# Minibinder design against a Bacteroidota PUA domain protein

The chemical problem at this site was to bury exposed aliphatic and aromatic side chains without stranding the charged groups and backbone atoms beside them, which need water or a polar partner. The target was a PUA domain-containing protein from Bacteroidota, possibly just one domain of it, and the binder was a three-helix minibinder of 74 residues. All structures and binding outcomes here came from computed predictions, not measurements.

Target sequence: MLQNIHVLYPSVRHPRKKWIAHSENAATGVVQVNSGAKAALTSSKATSLLPVGITTIITDFKKGEIVKLIDDKNKTIALGIAEYGSDKARESIGQKNQKPLVHYDYLYLLS

Starting binder: SEEDDRFDRITALLAQIIADNRSNPAFDPLERRGLRLYRAIEAARGDPARRRRLRRALRGTLRAAIRLHRRLSQ

Predicted complex (target, then binder):
Amino acid sequence: MLQNIHVLYPSVRHPRKKWIAHSENAATGVVQVNSGAKAALTSSKATSLLPVGITTIITDFKKGEIVKLIDDKNKTIALGIAEYGSDKARESIGQKNQKPLVHYDYLYLLS
Amino acid sequence: SEEDDRFDRITALLAQIIADNRSNPAFDPLERRGLRLYRAIEAARGDPARRRRLRRALRGTLRAAIRLHRRLSQ
């Protein structure tokens, strides 16, 4: 938790410092994905996270919030922007023909 | 506010990508654009239409940073 980082720099006119501090607060939601989704997301294809690829919603989130995508070993494999909230995502788990939870344009794979 | 919260999260994700790729100068134009847009959005308080346009541009910058990272990771 990055307590008071932007308070620590109230008089600083260097947006880079505030810019860096924000990077440490990227995600609020956590979504576990299955092995098929992990393989697709880490492939060379532009692949969005669909509800059929979700195992469990671990931590709640709202539309527009950043989510961590974790694998079956609890390793974070990606960050992304949620296209809808966790309530809708839970209702959609495993279902086909659903809108992506994380569109590939906003899915950042971590090495 | 929710709007400010979303702006902060997009900014945070872009900043994380830039930080993760500090050693690669190909990201420097995206960092400069992101910083310029962040400042412009802060300065556009009281102009909702301009803030919406600038936030769209910031999301576009984030998209470009993600695509560049993917290309370099292949």
């Amino acid at each position: 938790m990055l307590q008071n980082i932007h308070v620590l720099y109230p008089s600083v006119r260097h947006p880079r410092k505030k810019w860096i501090a924000h990077s440490e607060n990227a995600a609020t939601g956590v979504v576990q994905v299955n092995s098929g989704a992990k393989a697709a997301l880490t492939s060379s294809k532009a692949t969005s996270l669909l509800p059929v690829g979700i195992t469990t919603i671990i931590t709640d989130f709202k539309k527009g919030e950043i989510v961590k995508l974790i694998d079956d070993k609890n390793k974070t494999i990606a960050l992304g922007i949620a296209e809808y909230g966790s309530d809708k995502a839970r209702e959609s788990i495993g279902q086909k023909n659903q809108k992506p939870l994380v569109h590939y344009d906003y899915l950042y794979l971590l090495s | 506010s929710e709007e400010d919260d979303r702006f902060d999260r997009i900014t945070a994700l872009l900043a994380q990508i830039i930080a993760d790729n500090r050693s690669n100068p190909a990201f420097d134009p995206l960092e400069r654009r992101g910083l310029r847009l962040y400042r412009a959005i802060e300065a556009a308080r009281g102009d909702p239409a301009r803030r919406r346009r600038l936030r769209r541009a910031l999301r576009g910058t984030l998209r470009a940073a993600i695509r560049l990272h993917r290309r370099l990771s292949q």

Each trial made substitutions in the binder and was compared with the reference, the best design up to that point.

Trial 1. Proline went in place of Ala15, which lay against target Trp19 from helix 1. With this substitution, the binder was predicted to bind about equally well, and the reference stayed. Proline kept the tryptophan contact, though binder Arg9 left target Ile66. Proline often strains a helix, but its compact nonpolar ring apparently served here much as alanine had.

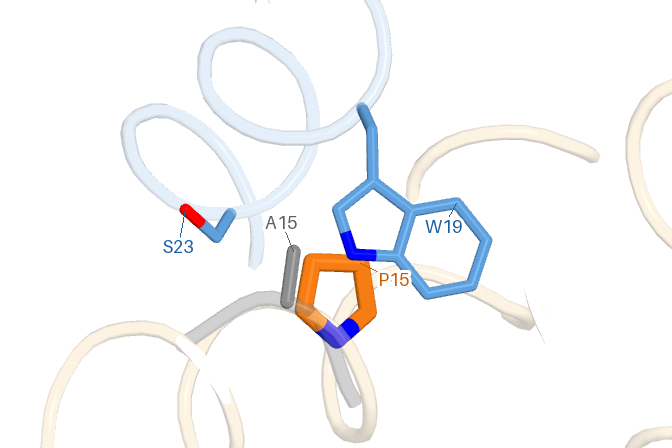
Proline in place of Ala15 near target Trp19 and Ser23, with the old side chain gray, the new one orange and target residues blue. Here and below, any dashes link polar atoms that lie close in one sampled model; the text follows the consensus of the predictions, so the two can differ.

Trial 2. Phenylalanine went in place of His69 in helix 3, which touched target Tyr108 and hydrogen-bonded to the backbone of target Leu109. The outcome was a predicted loss of binding, so it was not kept. The new ring still met Tyr108 but had no nitrogen to make the hydrogen bond. That probably cost more than was gained by binder Thr11 and Tyr38 reaching target His22.

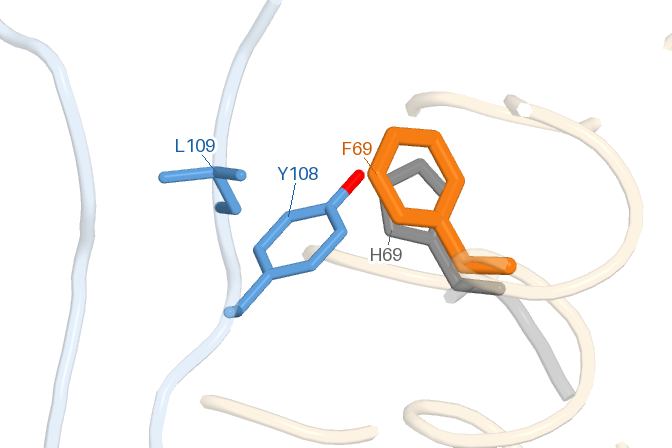
Phenylalanine in place of His69, with target Tyr108 and Leu109.

Trial 3. Alanine went in place of Ile17, a helix 1 residue resting on target Tyr108. The model marked this binder as weaker, and the reference stood. Alanine still reached the tyrosine, but the binder moved, and its Leu13 lost that ring while its Gln16 gained it. A methyl group probably covered too little of the aromatic surface.

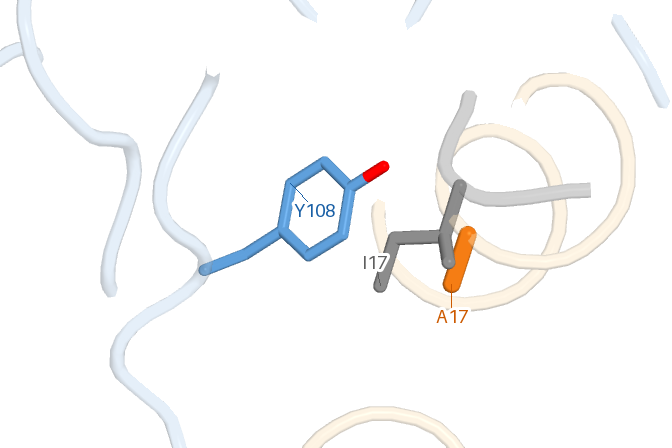
Alanine in place of Ile17, with target Tyr108.

Trial 4. Glycine was tried in place of Ile10 in helix 1, which only grazed target Ile81. Predicted binding rose, and this design became the reference. Glycine remained just as marginal a contact, while binder Arg9 reached target Gly64, and binder Glu31 and Leu35 reached target Arg16. Removing bulk may have let the helices settle differently, but the local contacts did not explain the gain.

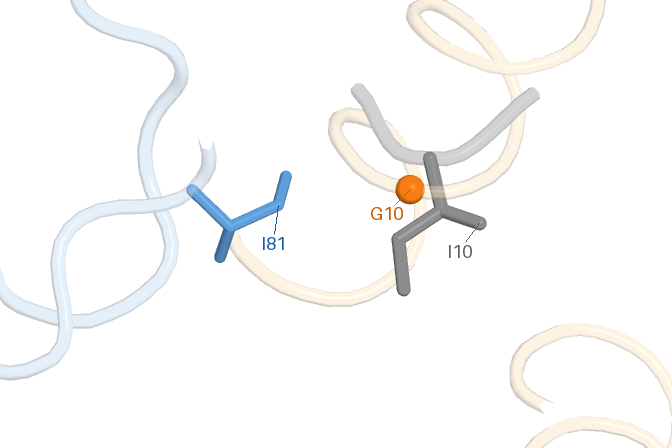
Glycine in place of Ile10, with target Ile81.

Trial 5. Glutamine went in place of Leu14, valine in place of Ile18, lysine in place of Glu31 and isoleucine in place of Arg63. Leu14 had lain against target Trp19 and Ile18 had brushed it, while Glu31 and Arg63 formed salt bridges with target Arg16 and Asp105, respectively. With these substitutions, the binder was predicted to bind far worse, and the set was dropped. The binder shifted, positions 14 and 18 left the target, and both salt bridges vanished, although binder Arg67 picked up Asp105. Lost tryptophan coverage and lost charge pairing could each have contributed.

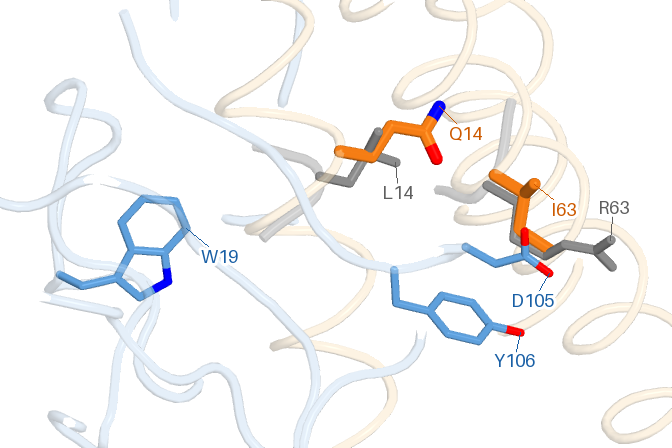
Isoleucine in place of Arg63 and glutamine in place of Leu14, with target Trp19, Asp105 and Tyr106.

Trial 6. Alanine went in place of both Arg9 and Gly34, arginine in place of Ser23, and glutamine in place of Leu35. Arg9 had touched target Gly64, Glu65 and Ile66, and Leu35 had touched target Arg16 and Trp19. Gly34 skimmed that tryptophan, and Ser23 sat in a loop without lasting contact. The outcome was a predicted gain in binding, and all four were carried forward in a new reference.

The binder settled with Ala9 against target Glu65, Ile66 and Ile81, and its Glu2 and Arg6 formed salt bridges with target Lys63 and Glu83, respectively. Positions 23, 34 and 35 made little or no contact. A smaller residue at 9 may have let helix 1 approach the target's strands, but no substitution could be credited alone.

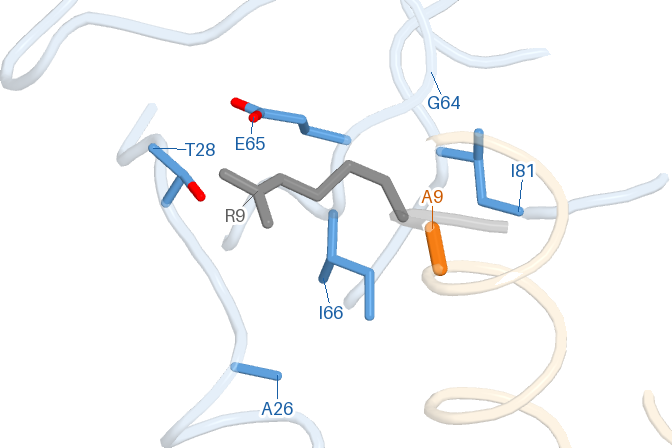
Alanine in place of Arg9, with target Gly64, Glu65, Ile66 and Ile81 among the residues drawn.

Trial 7. Isoleucine went in place of Arg6, lysine in place of Gln16, glutamine in place of Glu31 and tyrosine in place of Arg70. Arg6 had met target Ile81 and Glu83, and Glu31 had brushed target Tyr9. Gln16 had hydrogen-bonded to the target backbone at Ser23, and Arg70 at Tyr104 and Leu107. The model rated this binder far weaker, and the reference was unchanged. The arrangement differed greatly, with Lys16 now beside target Asp105, Tyr106 and Tyr108, and Tyr70 beside target Lys63, Ile81 and Glu83. Removing several polar anchors together probably undid the earlier fit.

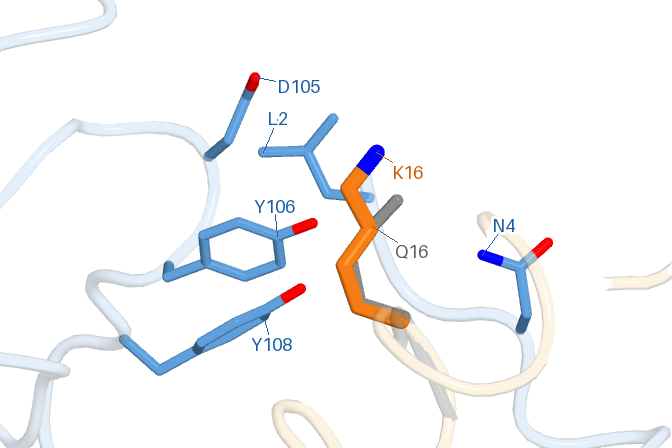
Lysine in place of Gln16 near target Asp105, Tyr106 and Tyr108, with the old binder laid onto the new pose.

Trial 8. Serine was tried in place of Ala34, aspartate in place of Arg39, phenylalanine in place of Leu62 and methionine in place of Ile66. The first two positions had no lasting target contact, whereas Leu62 touched target Tyr106 and binder Ile66 touched target Tyr106 and Leu107. Predicted binding dropped sharply, and none was kept. The model could not place the binder reliably, so no new contacts could be read. Reshaping the nonpolar face of helix 3 was a plausible but unisolated cause.

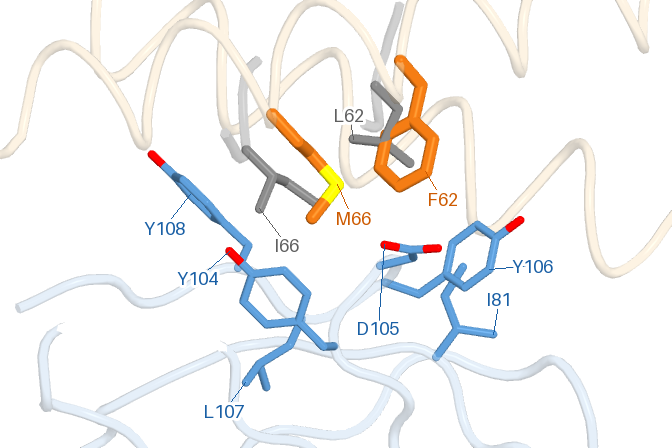
Methionine in place of Ile66 and phenylalanine in place of Leu62, with the target stretch from Tyr104 to Tyr108.

Trial 9. Lysine went in place of Arg63, which lay along target Asp105 and Tyr106 and hydrogen-bonded to the latter. With this substitution, the binder was expected to bind about as well, so the reference kept arginine. Lysine touched the same residues and traded the hydrogen bond for a salt bridge with Asp105. Either long, positive side chain seemed to suit this acidic and aromatic patch.

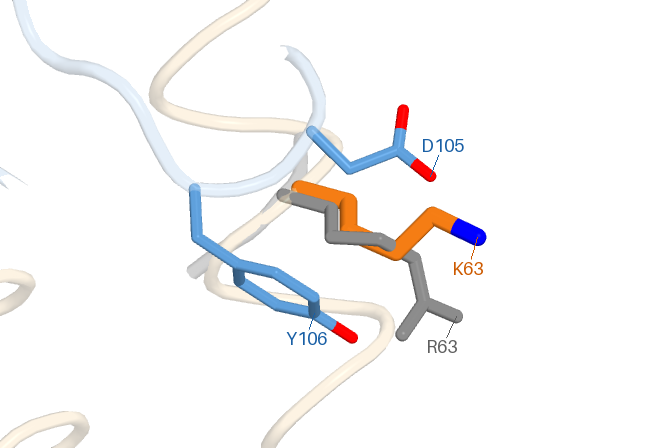
Lysine in place of Arg63, with target Asp105 and Tyr106.

Trial 10. Tyrosine went in place of Arg67, a helix 3 residue with no regular partner on the target. The outcome was a predicted loss of binding, and the reference stood. Tyrosine found no partner either, but the binder moved, parting its Arg6 and Ala9 from target Ile81 and breaking the salt bridge to target Glu83. The contacts did not show why a change here disturbed helix 1.

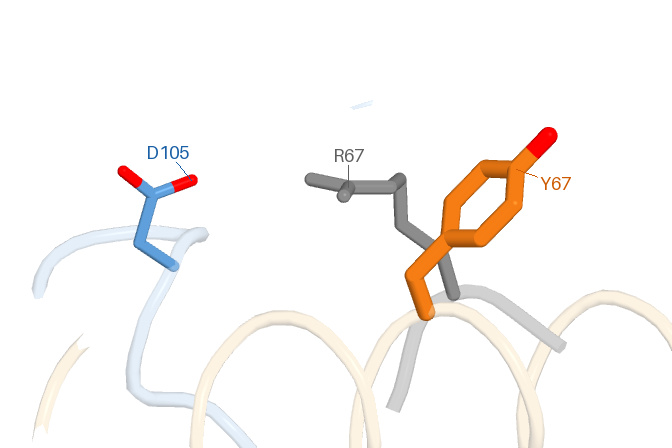
Tyrosine in place of Arg67, with target Asp105.

Trial 11. Asparagine went in place of Asp8 in helix 1, which just reached target Val12 and Arg13. The model rated binding as essentially unchanged, and the substitution was not adopted. Asparagine made no lasting contact, and binder Arg6 and Gln16 lost their packing against target Ile81 and Ser23, respectively. The negative charge at this peripheral position apparently contributed little.

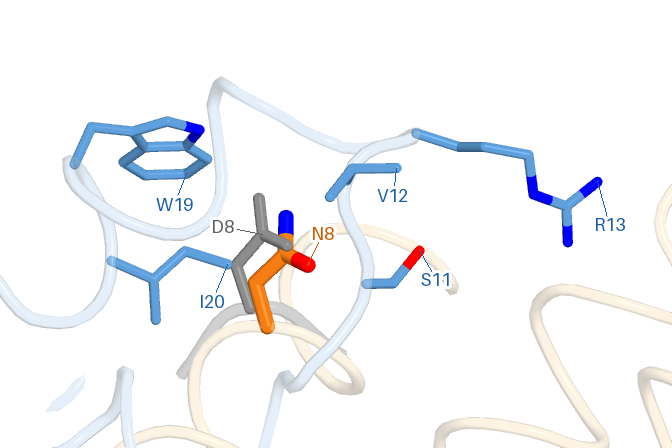
Asparagine in place of Asp8, with target Val12 and Arg13 among the residues drawn.

Trial 12. Glutamate was tried in place of Ala12, glycine in place of Ala15, tyrosine in place of Glu31 and valine in place of Leu62. The backbone of Ala12 had hydrogen-bonded to target Ser23, while the other three touched target Trp19, Tyr9 (lightly) and Tyr106, respectively. Predicted binding fell steeply, and the set was discarded. In the shifted complex, Glu12 lay against target Ile66, Gly15 made a backbone hydrogen bond to Trp19, Tyr31 had no partner and Val62 still met Tyr106. A carboxylate against a nonpolar residue may have been costly, as may the smaller side chains at 15 and 62.

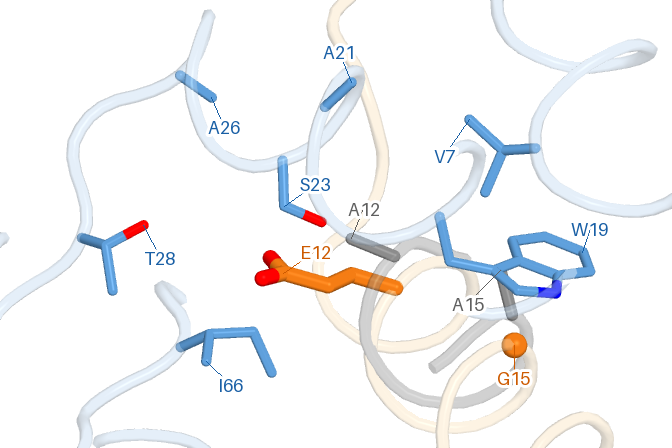
Glutamate in place of Ala12 and glycine in place of Ala15, with target Trp19, Ser23 and Ile66 among the residues drawn.

Trial 13. Isoleucine went in place of Ala9, which sat against target Glu65, Ile66 and Ile81. With this substitution, the binder was predicted to bind worse, so alanine stayed. Isoleucine kept Glu65 and Ile66 but lost Ile81, and the salt bridges from binder Glu2 and Arg6 broke as the binder moved. The branched side chain probably held helix 1 away from the strands, consistent with the possible benefit of replacing arginine here in trial 6.

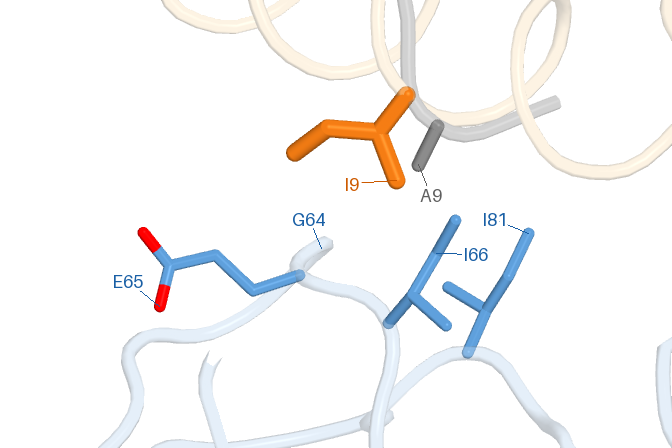
Isoleucine in place of Ala9, with target Gly64, Glu65, Ile66 and Ile81.

Trial 14. Tyrosine went in place of Leu58, a helix 3 residue without consistent target contact. The outcome was a predicted gain in binding, and this design became the reference. The binder shifted, but tyrosine also stayed off the target. An effect on the packing of the binder's own helices was possible, though the contacts offered no explanation.

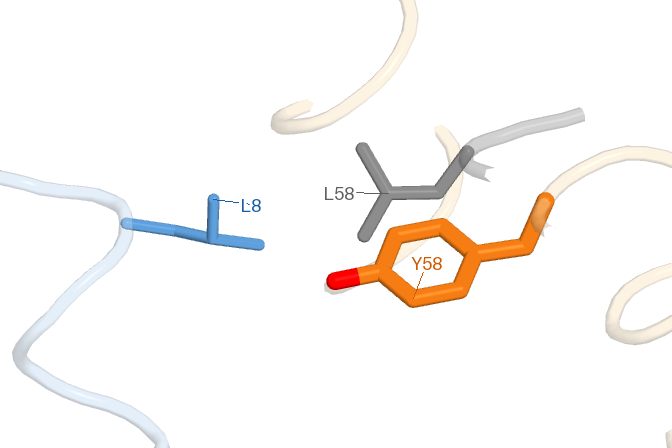
Tyrosine in place of Leu58, with target Leu8.

Trial 15. Aspartate went in place of Arg70, which lay against target Tyr104 and hydrogen-bonded to it and to the target backbone there and at Leu107. The model scored this binder as weaker, and arginine was retained. Aspartate lost these contacts, and the binder moved, bringing its Tyr38 to target Trp19 and His22. Short and negative, aspartate presumably could not replace arginine's reach or its hydrogen-bond donors.

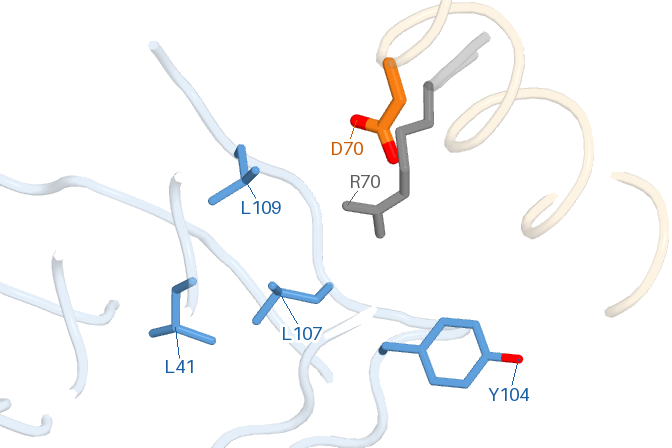
Aspartate in place of Arg70, with target Leu41, Tyr104, Leu107 and Leu109.

Trial 16. Arginine was tried in place of Leu13, which nestled from helix 1 among target Leu79, Ile81 and Tyr108. Predicted binding dropped a long way, and the reference held. No trustworthy arrangement of the complex emerged. The likely reason was the cost of stripping water from a charged group to bury it in a largely nonpolar patch.

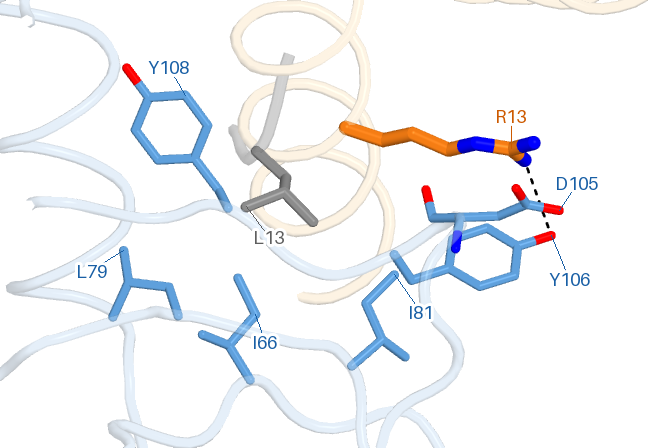
Arginine in place of Leu13, with target Leu79, Ile81 and Tyr108 among the residues drawn.

Trial 17. Isoleucine went in place of His69, which still touched target Tyr108 and hydrogen-bonded to the backbone of target Leu109. With this substitution, the binder was predicted to bind worse, and histidine stayed. Isoleucine kept the tyrosine contact but lost the hydrogen bond, and binder Arg70 loosened its hold on target Tyr104. As with phenylalanine in trial 2, nonpolar contact alone seemed insufficient.

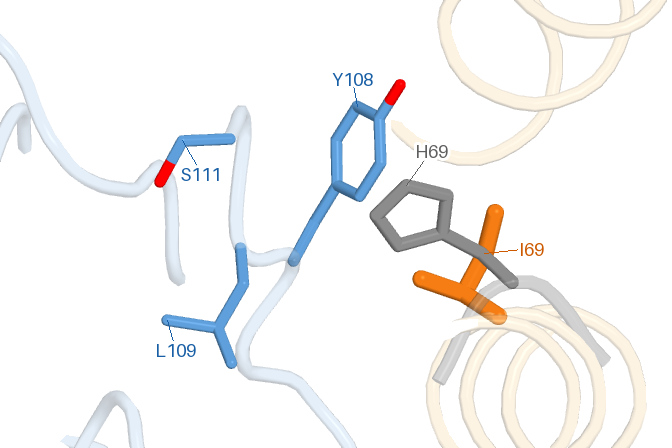
Isoleucine in place of His69, with target Tyr108, Leu109 and Ser111.

The best design overall came from trial 14 and carried Ala9, Gly10, Arg23, Ala34, Gln35 and Tyr58. It was predicted to bind far better than the start, with a confidently modelled interface.

Final binder: SEEDDRFDAGTALLAQIIADNRRNPAFDPLERRAQRLYRAIEAARGDPARRRRLRRAYRGTLRAAIRLHRRLSQ

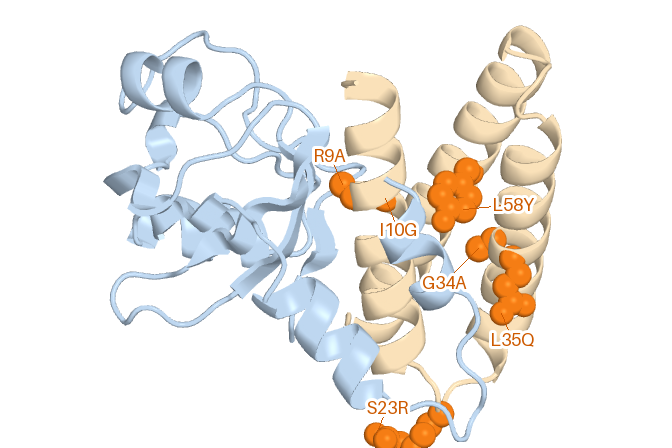
The whole final complex, with the target pale blue, the binder pale orange and side chains that differ from the start as orange spheres.

For this target, the predictions favored a nonpolar center with polar anchors around it. On binder helix 1, that meant leucine at 13 against target Leu79, Ile81 and Tyr108, isoleucine at 17 on Tyr108, and a small residue at 9. On helix 3, it meant histidine at 69 and arginine at 70 to hydrogen-bond with the target backbone, and arginine or lysine at 63 beside target Asp105. Binder Glu2 and Arg6 supplied salt bridges, and binder Leu62 and Ile66 covered target Tyr106, though none of these was varied alone. Glycine at 10 and tyrosine at 58 were favored for unclear reasons. The predictions argued against positive charge at 13, branched bulk at 9, alanine at 17, tyrosine at 67, nonpolar replacements at 69 and an acid at 70.